# Minibinder design against the YtzH-like protein of Salipaludibacillus

Target sequence: MVSYQILEQLQSLVKQLKEKEEGTKDEINKIEGIIKSLKEEPLNENFSGTIQEIDAFIETAKESKETNELIKYHKLNLSRWTEELSLLIDGGGKVTFDYEQRKGREI

Starting binder sequence: SSELLEAIKEIFERSKEEGLSEEELKNAFREAFKEFGEPFDAELYQELLEAAWEVFMGPEYRREYAVMQKAMWKYYEEVN

Here is the predicted structure of the unmutated complex.
């Protein structure tokens, strides 16, 4: 069973990247470590999509020459992941439940 | 241009249906940008990312979206 504390830690880090529009190597490495831990556990299917996208983003960030531009240009995605993580933490894994509502938040 | 935007949206739809690899996506982006000759700047990158969100809407396309965003950023960096 996935710990709420590790999900809350992940959300806090993703939110910090979004708000600052930048990220240190240490912050990126912390997110990567959490993602690796989450991927090694038998995850509820409701977590997999959000985790897959954050994982791809962090992998991209570690390979990027311009990590802060990547973070800045992906601010809407970071915001969406923060909201999805809140749904996971509060709702017990119904992340995909509100896709129609998310369309309006892109503005 | 709207023509390039439509061409890229078609690449997104193809990826959604076929599950294109990162390299296939980069090659498709490269061909589209070559065809229309437009610069790939930050404003266009963000516009395409918003368009991708609309195309890949739905829980069943999260993996394909993840691969696409990696490929698009890597291509953006390659040409800038």
């Amino acid at each position: 069973m996935v710990s709420y504390q590790i999900l809350e830690q992940l959300q806090s880090l993703v939110k910090q990247l979004k708000e600052k529009e930048e990220g240190t190597k240490d912050e990126i490495n912390k997110i990567e470590g959490i993602i690796k831990s989450l991927k090694e556990e038998p995850l509820n299917e409701n977590f997999s999509g959000t985790i897959q996208e954050i994982d791809a983003f962090i992998e991209t960030a570690k390979e990027s020459k311009e990590t802060n531009e990547l973070i800045k240009y992906h601010k809407l995605n970071l915001s969406r992941w923060t909201e999805e993580l809140s749904l996971l933490i509060d709702g017990g894994g119904k992340v995909t439940f509100d896709y129609e509502q998310r369309k309006g938040r892109e503005i | 241009s709207s023509e390039l935007l439509e061409a890229i949206k078609e690449i997104f739809e193809r990826s959604k249906e076929e599950g294109l690899s990162e390299e296939e996506l980069k090659n498709a982006f490269r061909e589209a940008f070559k065809e229309f000759g437009e610069p790939f700047d930050a404003e266009l990158y963000q516009e395409l990312l918003e368009a991708a969100w609309e195309v890949f809407m739905g829980p069943e396309y999260r993996r394909e979206y993840a691969v696409m965003q990696k490929a698009m950023w890597k291509y953006y960096e390659e040409v800038n």

Nothing here is measured: all structures and outcomes come from a prediction model.

## R62->T and A66->M

Q: How does the starting design fare with R62->T and A66->M, both in binder helix 4?

A: The pair brings a predicted loss. R62 forms salt bridges with target E53 and E84 and hydrogen-bonds to target Y99, whereas threonine only grazes the surface. M66 extends alanine's packing on target E53 to Q52 and A56. Neither change can be blamed alone, and the starting design remains the incumbent, or best so far.

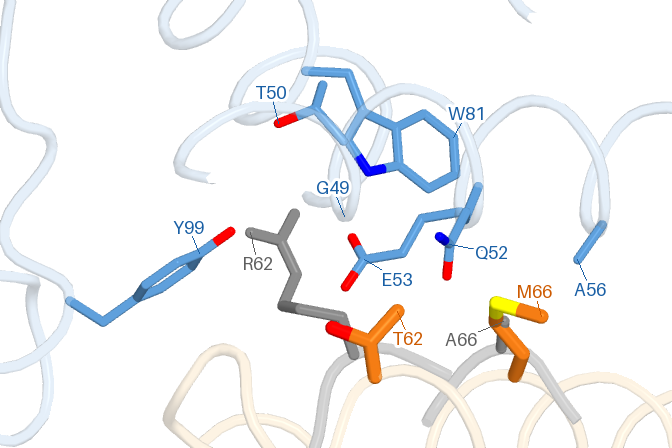
R62->T and A66->M near target G49, Q52, E53 and A56, with old side chains gray, new ones orange and target residues blue. These views use one predicted model apiece and draw its polar contacts as dashes; a bond that most other predictions lack is treated as absent in the text.

## E77->R

Q: What does reversing a charge late in helix 4 do?

A: E77->R causes a large predicted loss. Glutamate hydrogen-bonds to target S64 and the backbone of K65 and E66. Arginine trades these for a salt bridge with target E66, probably a poor exchange at a loop suited to a hydrogen-bond acceptor.

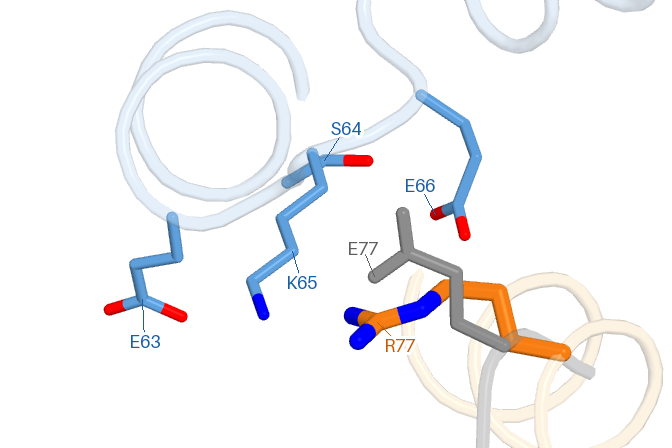
E77->R beside target S64, K65 and E66.

## R62->Q

Q: What follows from R62->Q alone?

A: The prediction is essentially unchanged, and the incumbent stays. Glutamine gives up the salt bridges but still packs on target G49 and E53, and hydrogen-bonds to E53. It also removes a like charge near target R80, which may offset the cost.

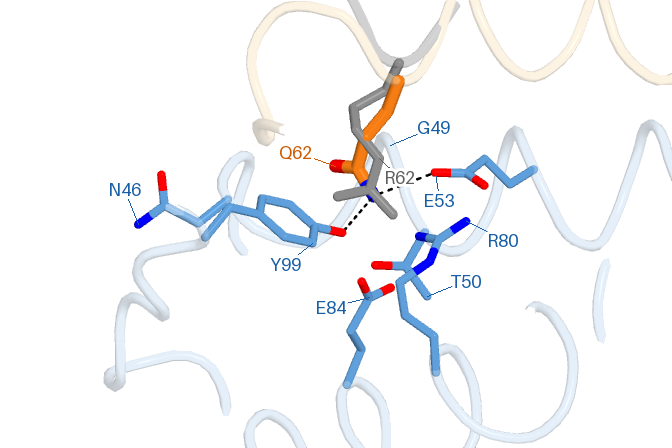
R62->Q among target G49, E53, R80 and E84.

## W73->R

Q: How does W73->R in helix 4 turn out?

A: The predicted loss is large. Tryptophan packs against target T60, E69, L70 and Y73 and hydrogen-bonds to S64. With arginine, the model finds no reliable binding arrangement, suggesting that a flexible, charged chain cannot replace the broad ring.

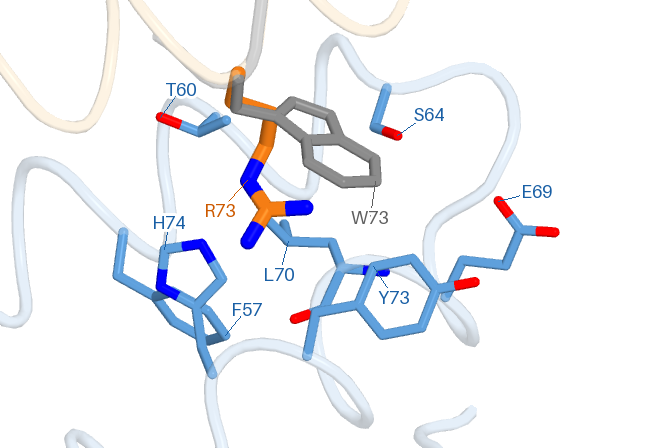
W73->R, overlaid on the incumbent's pose, near target T60, S64, L70 and Y73.

## A66->V and E77->Q

Q: What happens when A66->V accompanies E77->Q in helix 4?

A: Together they give a predicted loss. Valine adds target A56 to alanine's contact with E53. Glutamine keeps the hydrogen bond to target S64 but loses those to the K65 and E66 backbone. That is a plausible cause, though this candidate does not separate the changes.

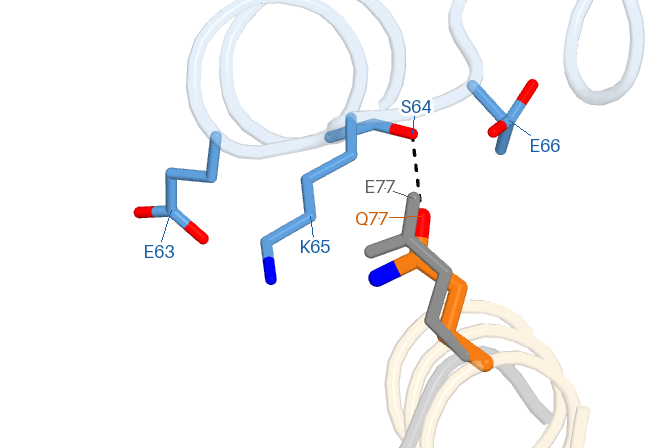
E77->Q beside target S64, K65 and E66.

## P59->V

Q: What is the effect of P59->V, in the loop before helix 4?

A: The prediction holds level, so proline stays. It rests on target Y99, while valine makes no lasting contact. This packing therefore seems to contribute little.

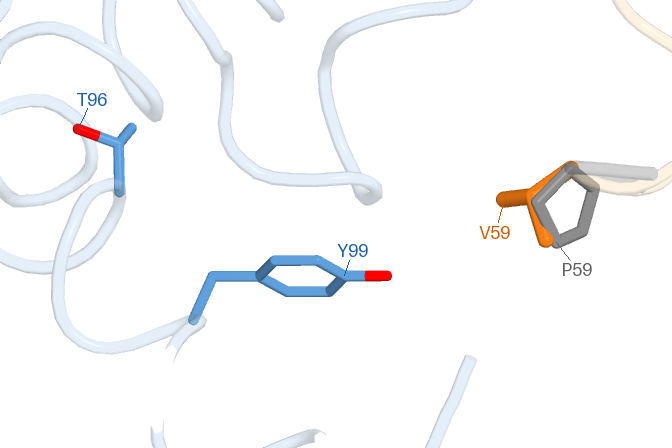
P59->V near target T96 and Y99.

## L48->I

Q: How does L48->I in helix 3 compare with the incumbent?

A: It yields a predicted gain and becomes the incumbent. Neither side chain steadily touches the target. Elsewhere, binder Q46 swaps packing on target Y73 for a hydrogen bond to its backbone, binder Y76 gains a hydrogen bond to the same tyrosine, and binder E50 leaves target L76. A subtle shift in helix packing may be responsible, but direct contacts offer no explanation.

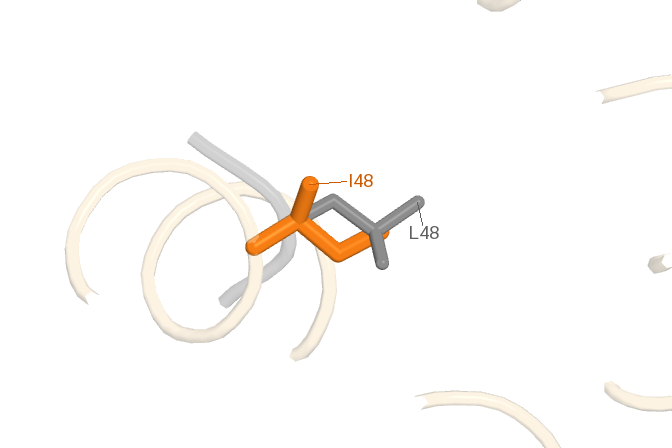
L48->I, with no target residue near enough to draw.

## K70->A

Q: What comes of shortening this helix 4 side chain with K70->A?

A: A predicted loss follows. Lysine packs on target A56 and forms a salt bridge with E59, while alanine merely brushes A56 and T60. Reach and positive charge both seem useful beside this acidic stretch.

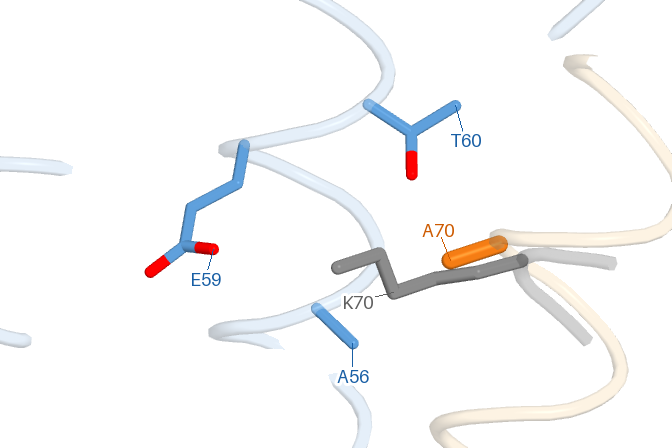
K70->A facing target A56, E59 and T60.

## E77->D

Q: How does E77->D, which keeps the charge, perform?

A: It suffers a large predicted loss. Aspartate holds no steady contact, giving up glutamate's hydrogen bonds to target S64 and the K65 and E66 backbone. One methylene shorter, it apparently cannot reach the loop, so charge alone is not enough.

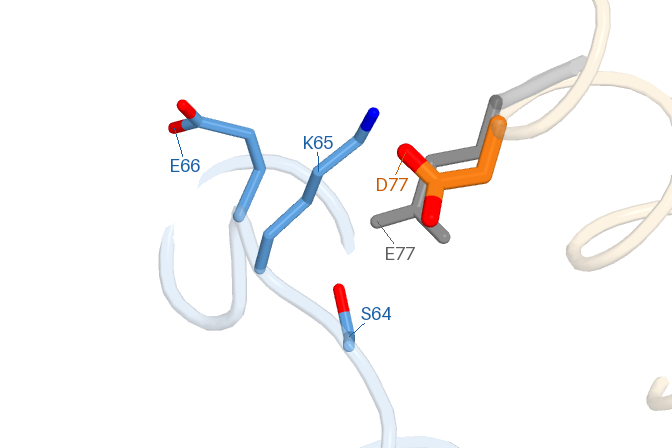
E77->D beside target S64, K65 and E66.

## P59->R and K70->E

Q: What is the result of pairing P59->R in the loop with K70->E in helix 4?

A: This candidate shows a predicted loss. Arginine packs on target T96, where proline lay on Y99. Glutamate forfeits lysine's salt bridge and puts a negative charge near target E59, making only faint contact. That fits the K70->A result, though the loop change may contribute.

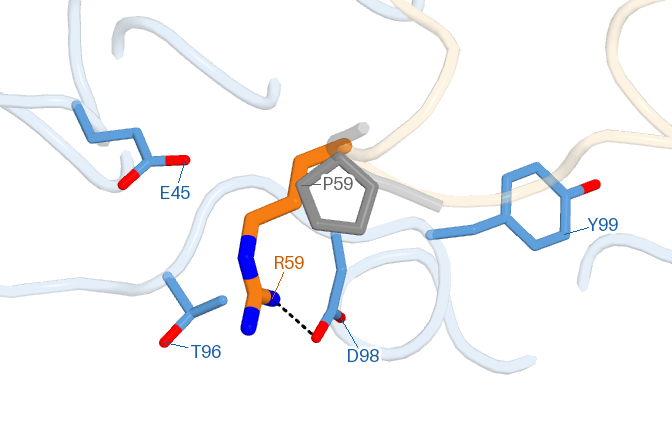
P59->R near target T96, D98 and Y99.

## Y65->W

Q: What does a bigger ring do in helix 4, with Y65->W?

A: The outcome is a large predicted loss. Tyrosine packs on target E53 and N77 and hydrogen-bonds to N77; tryptophan keeps only the E53 packing. Binder Q69 also loses contacts with target E53 and W81. The bulkier ring, lacking the hydroxyl, probably fits this site poorly.

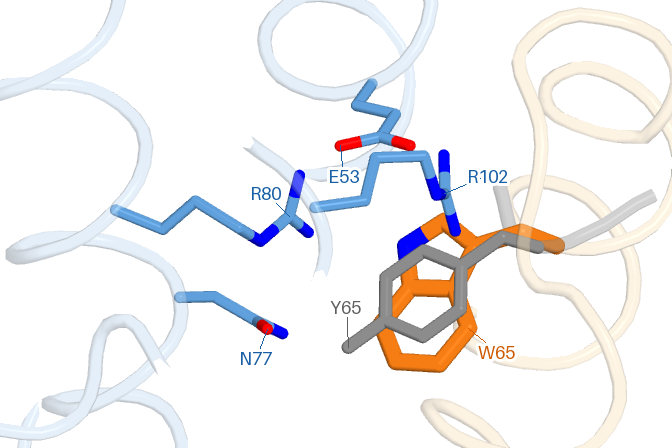
Y65->W among target E53, N77 and R80.

## Q69->M

Q: Where does Q69->M, midway along helix 4, leave the design?

A: A predicted gain makes it the new incumbent. Glutamine hydrogen-bonds to target N77 and the E53 backbone while packing on H74 and W81. Methionine drops those bonds, keeps the packing and adds target A56 and F57. This largely aromatic pocket appears to prefer a flexible nonpolar chain.

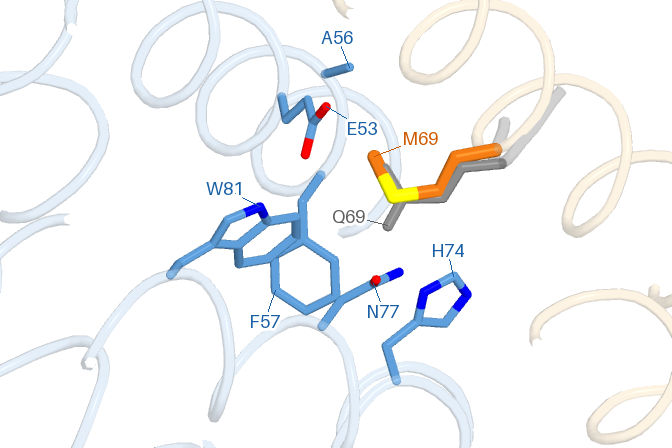
Q69->M among target A56, F57, H74 and W81.

## Y76->T

Q: How does Y76->T, late in helix 4, fare?

A: It registers a predicted loss. Threonine still packs on target Y73 but lacks the original tyrosine's hydrogen bond to it. Binder E77 also loses part of its hold on target K65 and E66, so the larger residue may help seat this end of the helix.

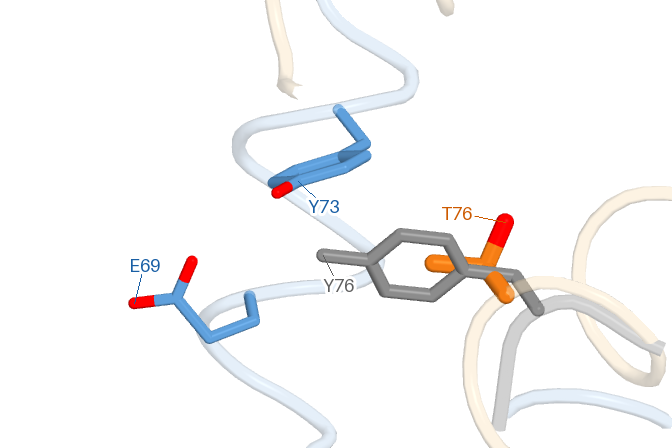
Y76->T near target E69 and Y73.

## A42->M

Q: What does a longer side chain in helix 3 do, with A42->M?

A: There is no appreciable predicted change, and alanine stays. Methionine keeps the packing on target Y73, reaches K72, and hydrogen-bonds to Y73 through its own backbone. Extra contact here brings no evident benefit.

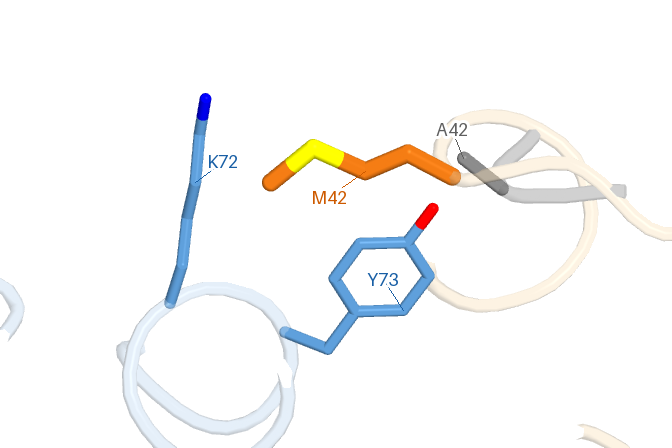
A42->M beside target K72 and Y73.

## W73->V

Q: What happens with a small nonpolar residue, W73->V?

A: The model returns a predicted loss. Valine retains packing on target T60 and L70 but loses E69, Y73 and the hydrogen bond to S64. The setback is milder than arginine's on an earlier incumbent, suggesting that nonpolar character does part of tryptophan's job.

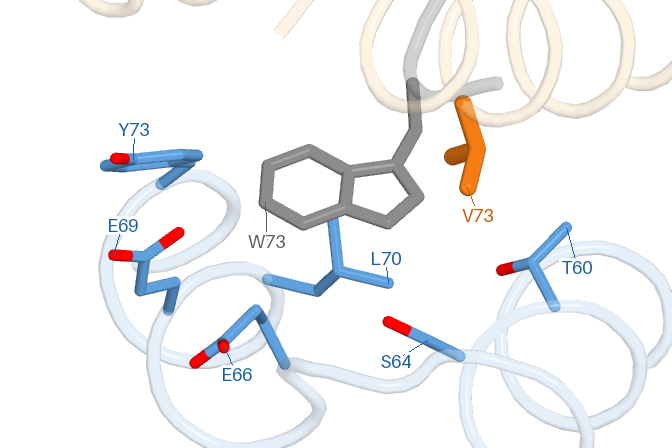
W73->V among target T60, S64, E69, L70 and Y73.

## S15->A and W53->V

Q: How do S15->A in helix 1 and W53->V in helix 3 do together?

A: They deliver a predicted gain, and both enter the incumbent. Position 15 has no steady target contact either way, though alanine generally favors helices. Tryptophan lies against target R80 and R102; valine packs on R80 and L76, and binder L49 now reaches target L76 too. A snugger fit is plausible, but neither change is tested alone.

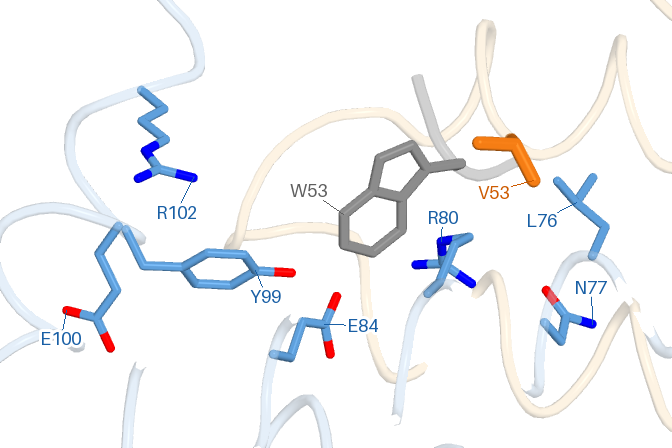
W53->V near target L76, R80 and R102.

## L49->D and K74->H

Q: What results from L49->D in helix 3 with K74->H in helix 4?

A: A large predicted loss results. Leucine packs on target H74 and L76, whereas aspartate only skims N77, and binder V53 loses its packing too. Histidine replaces lysine's salt bridge to target E63 with a hydrogen bond. Putting a charge into a nonpolar contact looks the likelier problem, but the effects are not separated.

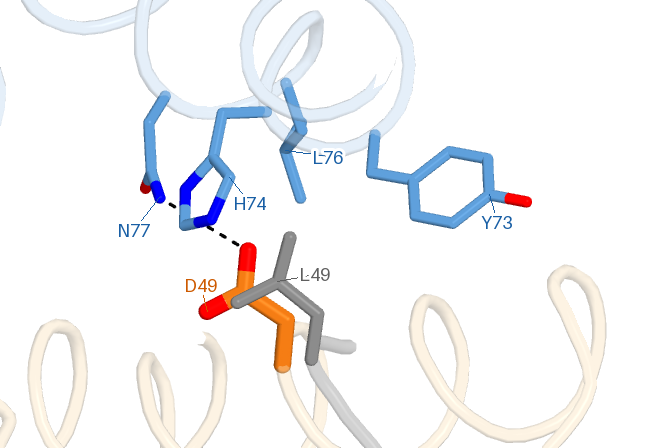
L49->D near target H74, L76 and N77.

## R62->V

Q: How does the helix 4 change R62->V compare?

A: It incurs a large predicted loss. Arginine packs on target G49 and pairs with E53 and E84, but the valine candidate cannot be placed on the target with confidence. Since glutamine is tolerated in the starting design, the site seems to need a long polar chain more than a charge.

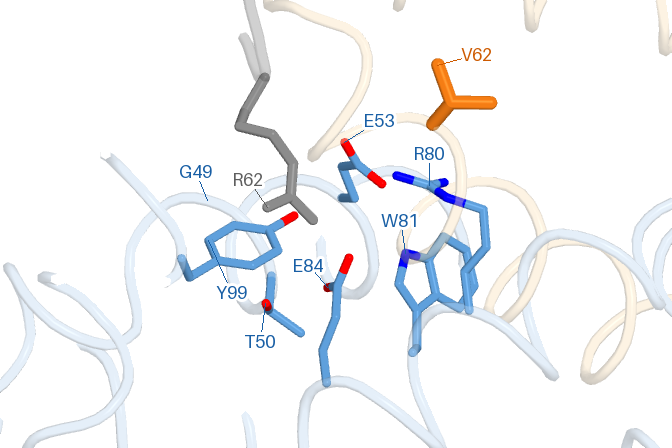
R62->V, overlaid on the incumbent's pose, near target G49, E53 and E84.

## Y65->R

Q: What does Y65->R do in helix 4?

A: Here the predicted loss is large. Arginine forms a salt bridge with target E53, but gives up tyrosine's packing and hydrogen bond at N77 and sits near the like charge of R80. As with tryptophan, losing the N77 contact may be decisive.

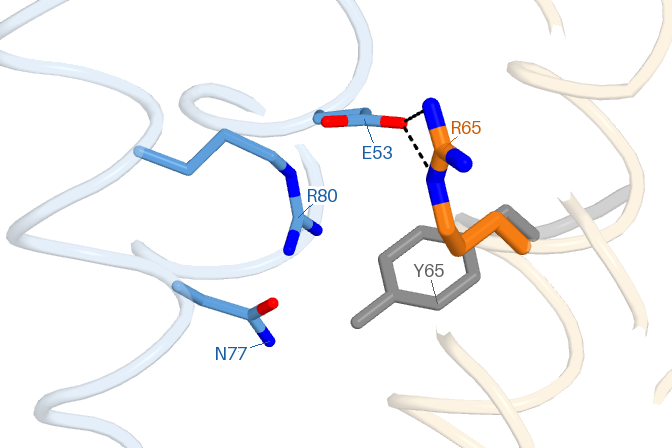
Y65->R among target E53, N77 and R80.

## The final design

The best design carries S15->A, L48->I, W53->V and Q69->M. It shows a large predicted gain over the start, and its modelled interface is confident.

Final binder sequence: SSELLEAIKEIFERAKEEGLSEEELKNAFREAFKEFGEPFDAELYQEILEAAVEVFMGPEYRREYAVMMKAMWKYYEEVN

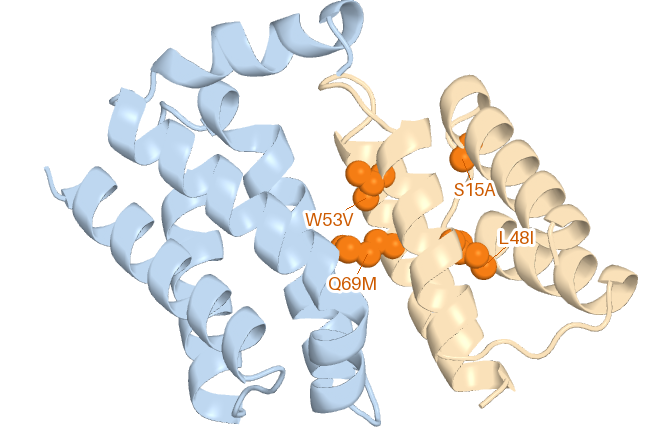
The final complex, with the target pale blue, the binder pale orange and side chains that differ from the start as orange spheres.

## What this target wants from a binder

The predictions favor an interface carried by binder helix 4. At its center, they favor methionine at 69 against target A56, F57, H74 and W81, tyrosine at 65 bonded to target N77, and tryptophan at 73 over target T60, L70 and Y73.

Polar contacts need the right reach. The model prefers glutamate at binder 77 for the target's S64 to E66 loop, arginine or glutamine at 62 for target E53, lysine at 70 for target E59, and tyrosine at 76 for target Y73. On helix 3, binder L49 and V53 supply nonpolar packing on target L76, though the evidence comes from paired changes. Isoleucine at 48 is favored without steady target contact, while 42 and 59 tolerate the single changes tried.

The predictions argue against shortening the side chains at binder 70, 73, 76 or 77, placing valine at 62 or tryptophan at 65, and introducing arginine at 65, 73 or 77. Aspartate at 49 is also suspect. At 65 and 77, a new salt bridge does not repay the hydrogen bonds and packing it displaces.